# Fitting a nanobody to a bacterial DUF503 protein

The starting design is a 121-residue nanobody that lies across a strand and a helix of a bacterial DUF503 domain-containing protein. All structures here are computed, so every binding effect is a prediction, not a measurement.

Target sequence: MPVVGLLSLELYLPNASSLKEKRMVLRSVKDRLRKFNIAIAETDHHNLWQRARLDVVAISTDTKTVDQALAAAENEIERVYPGLVCNSRVEFLT

Starting design: EVQLVESGGGVVQPGGSLRLSCAASGFTFSHYSMSWVRQAPGKGPEWVSYINATGTYTRYADSVKGRFTISRDNSKNTLYLQMNSLRPEDTALYYCAKPSPGSFIGEFDLSSQGTLVTVSS

Computed backbone of the complex, before any changes:
């Protein structure tokens, strides 16, 4: 049976001065995560310059593998953009 | 129900150390980033430290960098704050904080009791 996990990230961009600047940061985040076996989308706060919500999905055959994939994705964001993630949570959809 | 119970506070002299603990229940602790927040008398809440869900990344307020260390033990559902080189300005009620759905930055759910740290000679 497949296991599906959802990582929800609230992002804060205090130095963004336009939606364009925010979108550049989010594009960079999405590009860096392409090497991971995950899917990612901006899911809220589209009209705010300094705030975004990203949701990341991983699928595998067991919970540990899904946890590891989501953790790796979050850690990459934290490594490249220190302080960008203001909170995170994981839930399993299956 | 979600419960966060802080402990380990007390009275200590400047330069002393304390280790705070936060016991978590009612949710899957290992799936959430966690923070420590403090509130000094007459002031608003101040973010102190952050740790991601796996414990692999940490952040600190400038006022505590190099003196405080956040950690977690996911097998025990416990969050820790090691506080060294304590100063009188560290006196505050300390809370651990879990993110809630829909929370925004600076919006901390401080419904727990907290643990009081007093630094004085």
């Amino acid at each position: 049976m497949p296991v599906v996990g959802l990582l929800s990230l609230e992002l804060y961009l205090p130095n963004a001065s336009s939606l364009k600047e925010k979108r550049m940061v989010l594009r960079s985040v999405k590009d860096r995560l392409r090497k991971f076996n995950i899917a990612i989308a901006e899911t809220d706060h589209h009209n705010l310059w300094q705030r975004a919500r990203l949701d990341v999905v991983a699928i595998s055959t067991d919970t540990k593998t899904v946890d590891q994939a989501l953790a790796a994705a979050e850690n990459e964001i934290e490594r490249v953009y220190p302080g960008l993630v203001c909170n995170s949570r994981v839930e399993f959809l299956t | 129900e979600v419960q966060l119970v802080e402990s380990g506070g007390g009275v200590v002299q400047p330069g002393g150390s304390l280790r705070l603990s936060c016991a978590a229940s009612g949710f899957t602790f290992s799936h959430y980033s966690m923070s420590w927040v403090r509130q000094a008398p007459g002031k608003g809440p101040e973010w102190v430290s952050y740790i991601n869900a796996t414990g692999t990344y940490t952040r600190y307020a400038d006022s505590v960098k190099g003196r405080f260390t956040i950690s977690r033990d996911n097998s025990k559902n416990t969050l820790y704050l090691q506080m060294n080189s304590l100063r009188p300005e560290d006196t505050a009620l300390y809370y651990c904080a879990k993110p809630s759905p829909g929370s925004f930055i600076g919006e901390f759910d401080l419904s727990s009791q907290g643990t009081l740290v007093t630094v004085s000679s």

Numbering runs sequentially along each chain, not by an antibody scheme. Binder H31 and S33 form backbone hydrogen bonds with V90 and S88 on the target's strand. On the target's helix, E78 hydrogen-bonds with binder Y50, and N75 with binder N52 and T56. The binder's third loop approaches target Y12, R51 and C86.

## The third loop and the helix edge

Is there any binding penalty from F to H at position 104? Yes, a penalty is predicted. Binder F104 rests against target R51, while this candidate cannot be placed reliably. A smaller, more polar ring may suit that surface less well in the starting design.

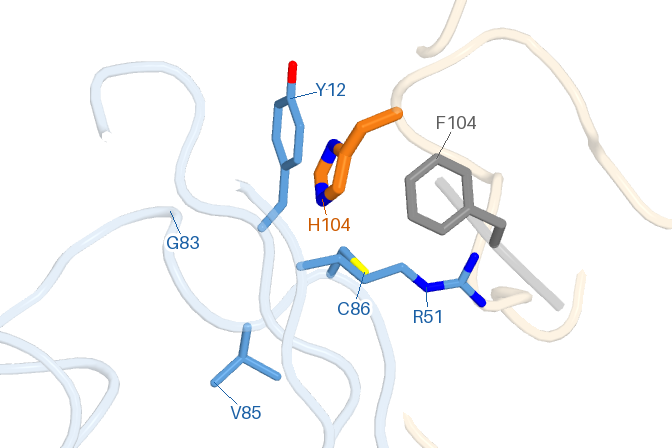
F to H at position 104, overlaid on the earlier pose, with the old side chain gray, the new one orange and target residues, including Y12, R51 and C86, blue. Dashes in these pictures mark polar contacts in a single prediction; only those that persist from model to model count as bonds in the text.

Does I to D at position 105 improve, impair or maintain binding? It likely impairs it. The isoleucine touches target Y12 and C86; with aspartate, no dependable complex emerges. Burying a charge against these largely nonpolar neighbors is plausibly costly.

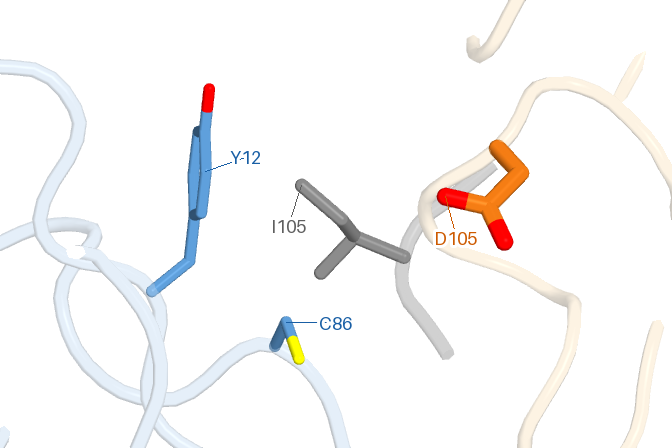
I to D at position 105, overlaid on the earlier pose beside target Y12 and C86.

Would Y to L at position 50 hurt the binder's grip? Yes, it is expected to weaken binding. The tyrosine hydrogen-bonds to target E78. Leucine has neither its reach nor its hydroxyl, a possible explanation, although this candidate's placement is uncertain.

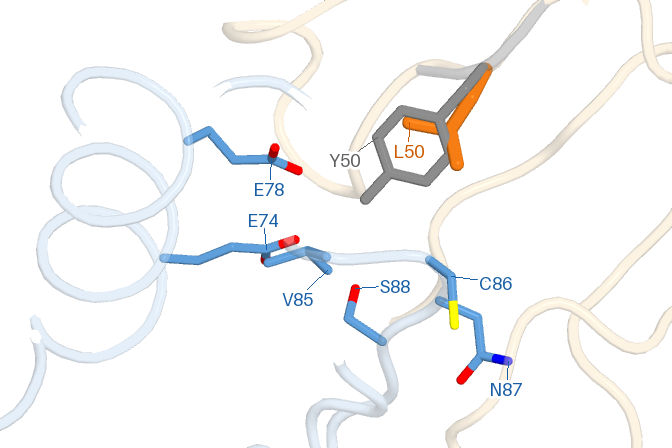
Y to L at position 50, overlaid on the earlier pose near target E78 and C86.

## Across the strand and helix

Is affinity gained or lost with H to M at position 31, Y to Q at 32 and S to H at 103? Likely lost. Originally, binder H31 lies against target V90 and F92, and binder Y32 against target R89, while binder S103 makes only glancing contact. The new contacts are unresolved, and no single substitution can be blamed.

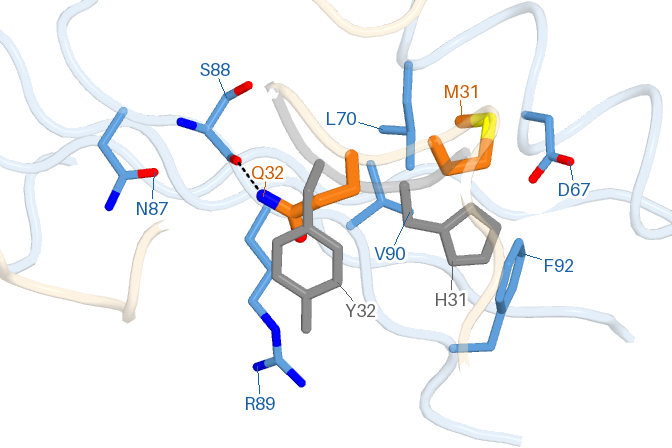
H to M at position 31 and Y to Q at 32, near target R89, V90 and F92.

Would Y to D at position 32, N to D at 52 and F to D at 104 compromise the hold? Yes, in the prediction. The original side chains meet target R89, N75 and R51, respectively. Although two of those partners are positive, the candidate finds no convincing fit; short aspartates may be poor replacements for broad rings.

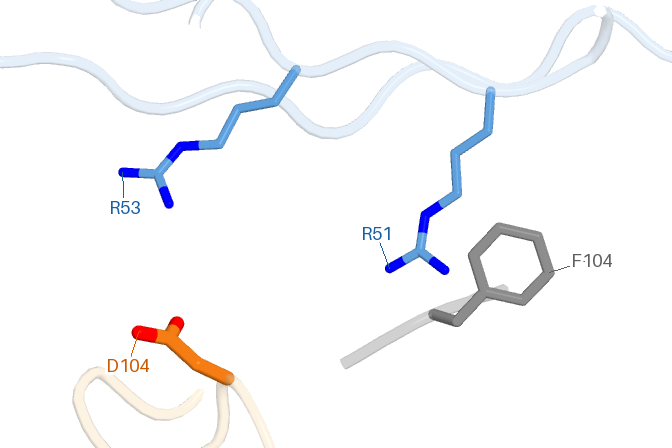
F to D at position 104, overlaid on the earlier pose near the target's R51 and R53.

Any penalty from N to K at position 52, Y to M at 57 and F to D at 104? Yes, computed binding is weaker. At stake are the hydrogen bond to target N75 and ring contacts with target E78, P82 and R51. Without a trustworthy structure, the cause stays open.

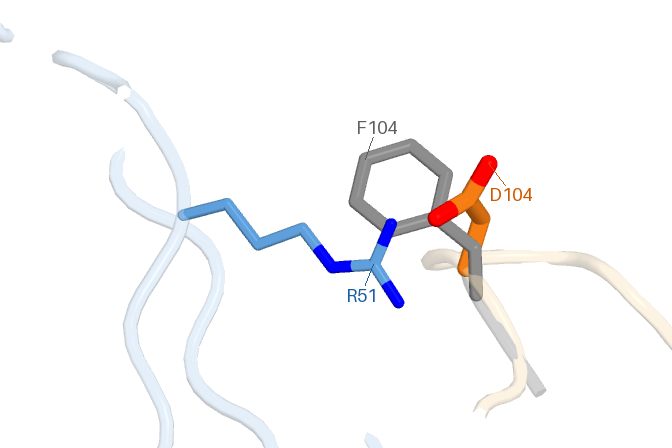
F to D at position 104, overlaid on the earlier pose beside target R51.

Do Y to R at position 32, S to F at 33 and P to R at 99 improve, impair or maintain binding? They likely impair it. The original residues line the target's strand at R89, S88 and N87. Added bulk could crowd the backbone pairing, but the new arrangement is too uncertain to tell.

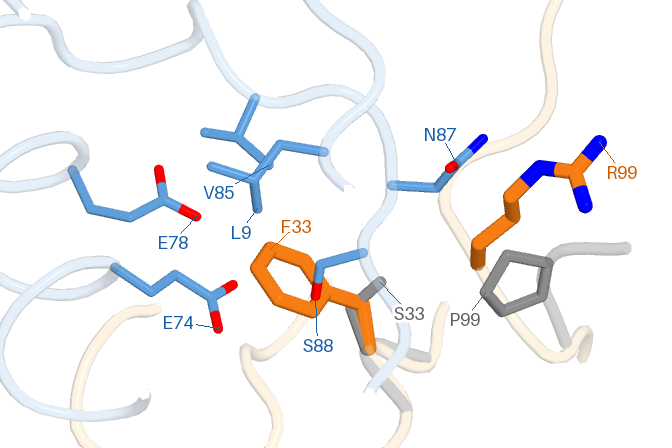
S to F at position 33 and P to R at 99, overlaid on the earlier pose near target N87 and S88.

Would N to R at position 52, R to V at 59 and I to F at 105 hurt the grip? Yes, the modeled grip weakens. Valine cannot reproduce binder R59's hydrogen bond to the target's V85 backbone, and larger side chains replace those facing target N75 and Y12. Any of these could matter, as no clear binding mode emerges.

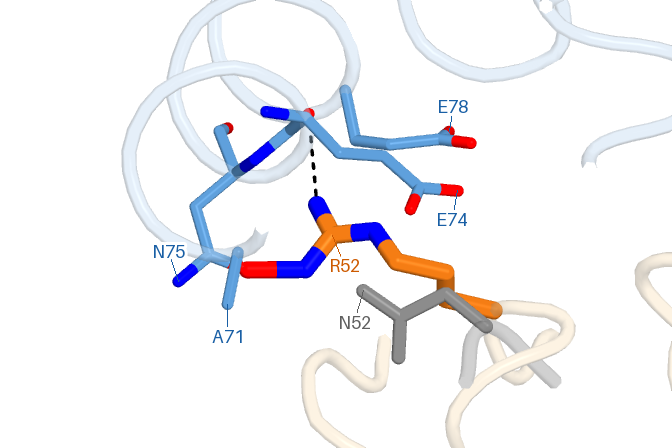
N to R at position 52, near target E74, N75 and E78.

Is affinity gained or lost with A to R at position 53, T to S at 54 and I to G at 105? A large gain is predicted. Where alanine only grazes target E74, arginine forms salt bridges with target D67 and E74 and lies against V90. The serine gives up contact with target A71, and the glycine merely brushes target C86.

Nearby, binder N52 shifts its hydrogen bond from target N75 to E78, while binder Y50 and T56 lose theirs. Pairing a positive side chain with the acidic helix plausibly drives the gain, though these substitutions are not tested separately. All three carry forward into the best design so far.

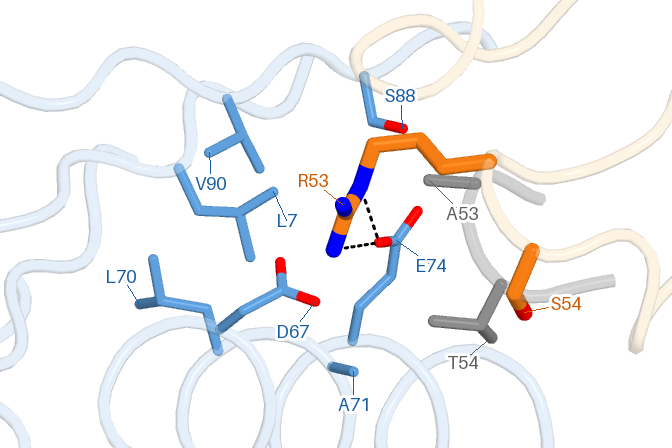
A to R at position 53 and T to S at 54, near target D67, A71, E74 and V90.

Would Y to F at position 32, R to V at 53 and F to Y at 104 compromise this design's hold? Yes, a weaker hold is expected. Binder F32 still meets target R89, and binder Y104 adds a hydrogen bond to target R51. Valine touches target S88 and V90 but forfeits both salt bridges, the likeliest cost.

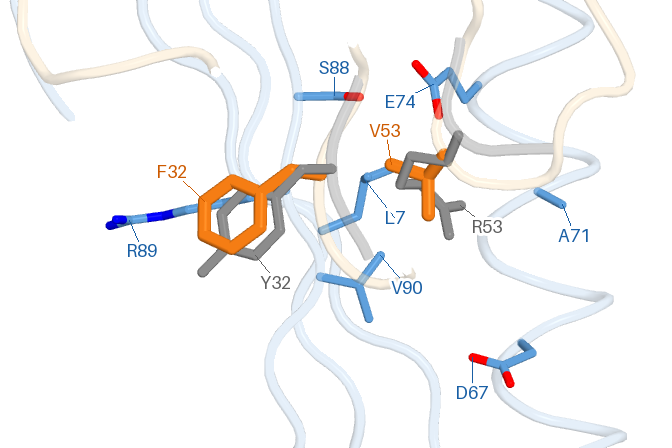
R to V at position 53 and Y to F at 32, near target D67, E74 and R89.

## Around target N75 and E78

Any binding penalty from T to L at position 56? None; the prediction is a bonus. Both side chains only skim target N75, so direct contact does not explain it. The benefit may be indirect: binder Y50 regains its hydrogen bond to target E78, and binder N52 returns to target N75. The leucine joins the best design so far.

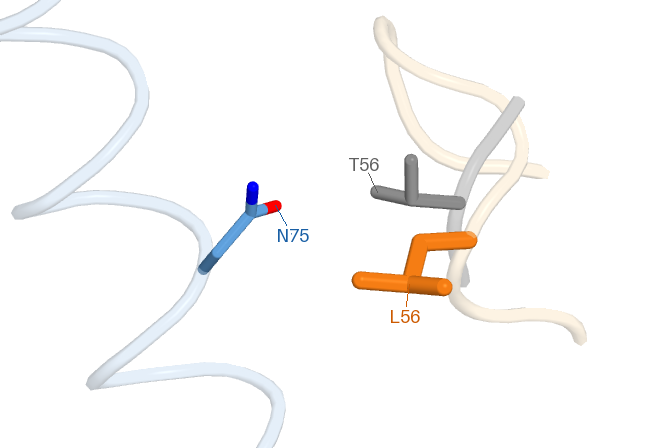
T to L at position 56, beside target N75.

Does Y to V at position 50 improve, impair or maintain binding? It likely impairs it severely. Tyrosine hydrogen-bonds to target E78 and presses against both E78 and C86, whereas valine hardly reaches C86. The third loop also loses hydrogen bonds to target R51 and N87, suggesting that the large ring helps seat the wider interface.

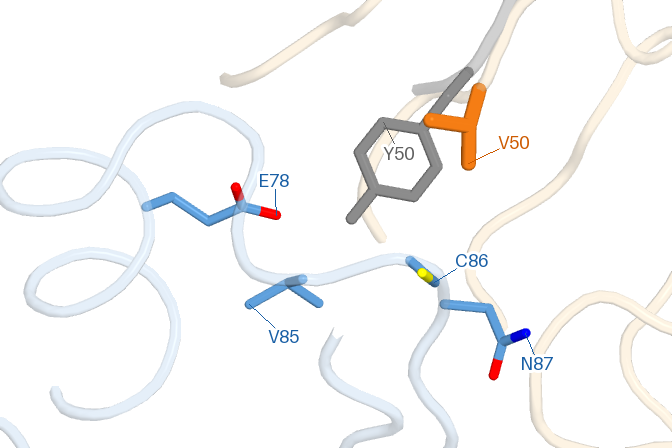
Y to V at position 50, near target E78 and C86.

Would Y to M at position 50, R to I at 59 and S to Y at 103 hurt the grip? Yes, predicted binding falls sharply. These positions lose their hydrogen bonds to target E78, V85 and N87, respectively, although isoleucine still touches target G83. The loss may be shared among all three.

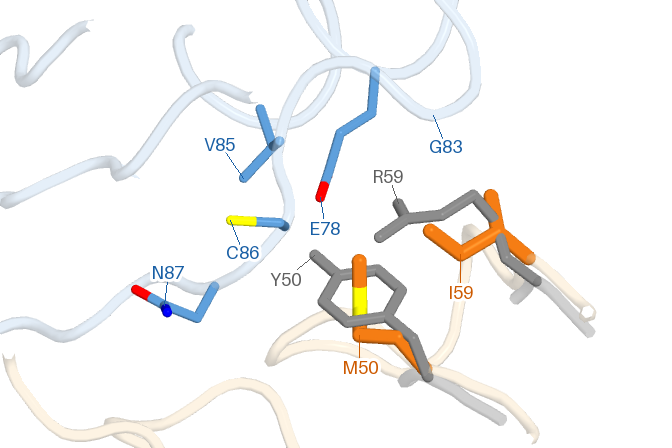
Y to M at position 50 and R to I at 59, near target E78, G83 and V85.

## The third loop and its surroundings

Is affinity gained or lost with G to P at position 105? Likely neither; computed affinity holds. Proline settles against target Y12 and C86, where glycine offers almost nothing, yet the added contact brings no clear benefit. Glycine stays.

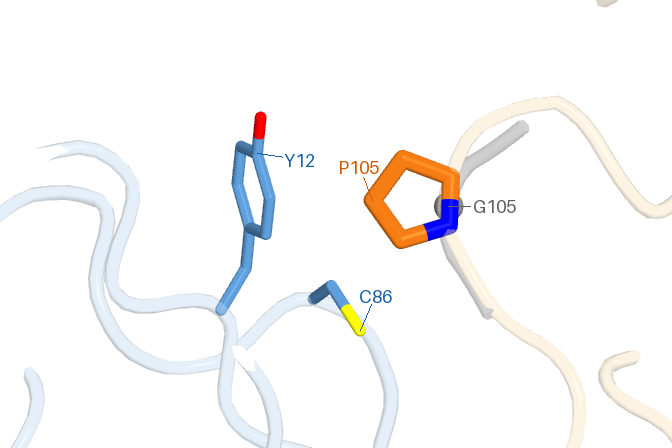
G to P at position 105, beside target Y12 and C86.

Would S to D at position 100, G to P at 105 and E to D at 107 compromise the hold? Unlikely; the modeled hold is about the same. Proline again meets target Y12 and C86, while binder F104 slips off that cysteine. Binder positions 100 and 107 have no lasting target contact before or after, which may explain their tolerance. None of these substitutions is kept.

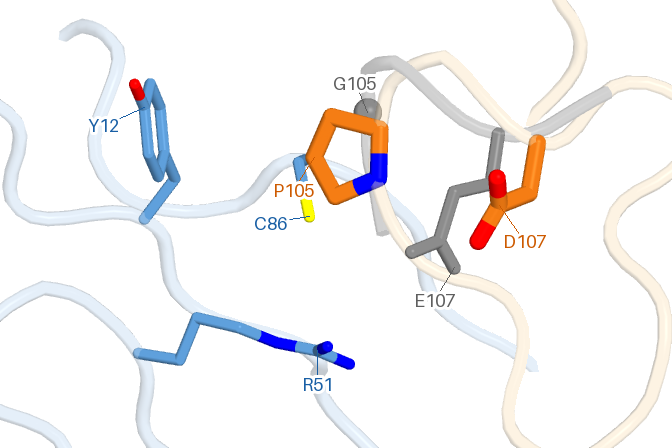
G to P at position 105 and E to D at 107, with target Y12, R51 and C86.

Any penalty from F to Q at position 104? None is predicted, and no bonus either. Phenylalanine lies against target Y12, R51 and C86; glutamine only grazes target H45, and neighboring loop hydrogen bonds disappear. The contacts do not explain why these losses are tolerated. Phenylalanine stays.

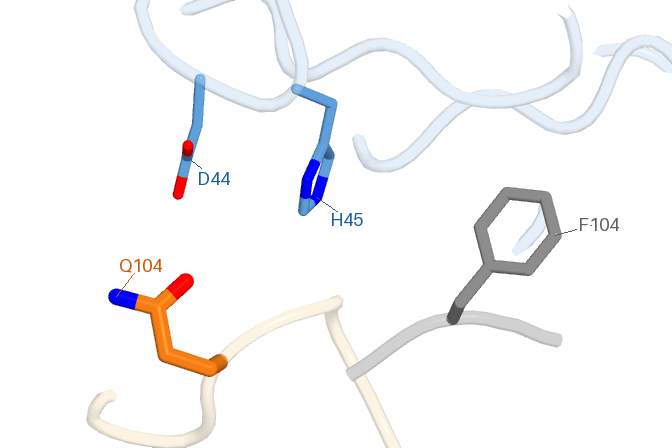
F to Q at position 104, with the old binder overlaid on the new pose near target D44 and H45.

Do Y to T at position 32, R to W at 53 and P to E at 101 improve, impair or maintain binding? They likely impair it greatly. Binder Y32 and, faintly, P101 touch target R89, while binder R53 pairs with target E74. The candidate has no credible placement, but tryptophan's inability to form that salt bridge is a reasonable suspect.

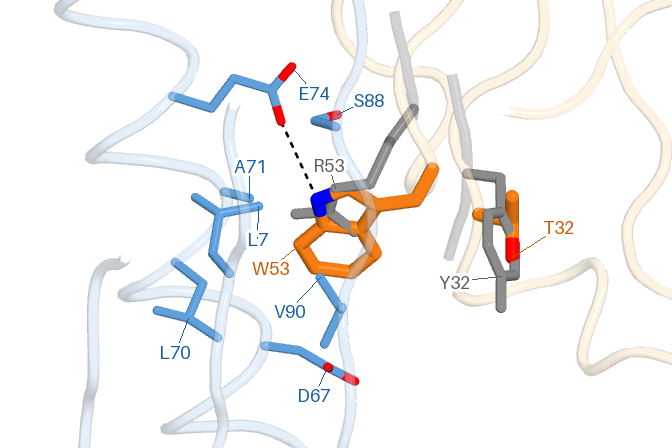
R to W at position 53 and Y to T at 32, near target D67, E74 and V90.

Would G to D at position 102 hurt the grip? No, binding is expected to hold steady. The glycine's backbone hydrogen bond to target R51 disappears, as do binder S103's bonds to target N87, and aspartate finds no stable partner. Those bonds apparently add little. The substitution is not kept.

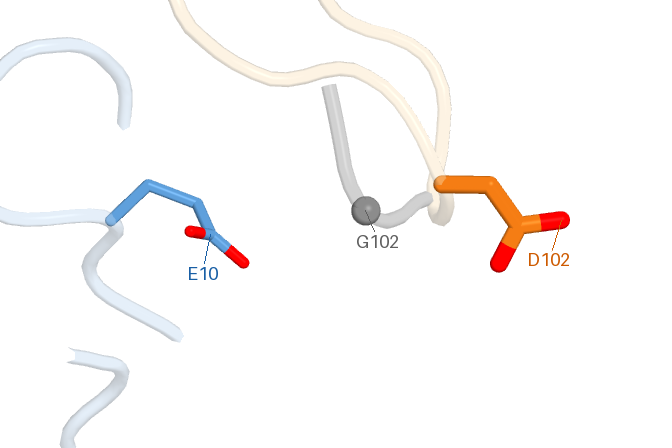
G to D at position 102, with target E10.

## The whole interface

The best design overall combines A to R at position 53, T to S at 54, T to L at 56 and I to G at 105. Its predicted binding is far better than the starting design's, with moderate confidence in the modeled interface.

Final design: EVQLVESGGGVVQPGGSLRLSCAASGFTFSHYSMSWVRQAPGKGPEWVSYINRSGLYTRYADSVKGRFTISRDNSKNTLYLQMNSLRPEDTALYYCAKPSPGSFGGEFDLSSQGTLVTVSS

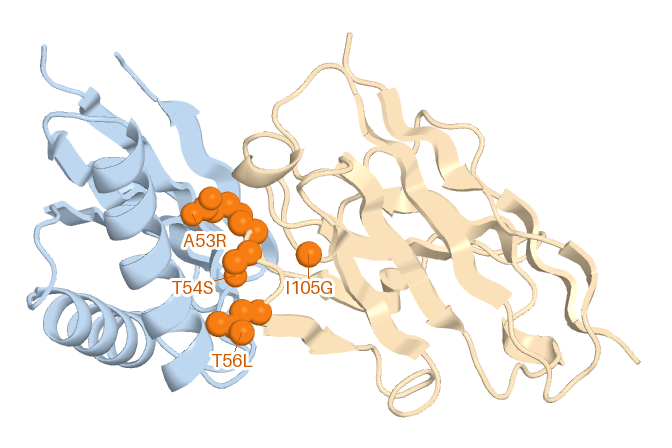
The final complex, with the target pale blue, the binder pale orange and side chains that differ from the start as orange spheres.

Along the target's acidic helix, the predictions favor a long, positive side chain at binder position 53, facing target E74, and tyrosine at 50, spanning target E78 and C86. Leucine at 56 is favored over threonine, perhaps indirectly. Along the strand, they favor keeping binder H31 and S33 paired with the target's backbone, with a ring at 32 against target R89. Hydrogen-bonding N52 and R59 complete the binder's face, though positions 31, 32, 33, 52 and 59 are varied only in combinations.

The predictions discourage aliphatic replacements at binder position 50, losing the charge at 53 and, at least in the starting design, histidine at 104 or aspartate at 105. In the final design, the third loop tolerates several substitutions, but extra contact there brings no clear predicted gain.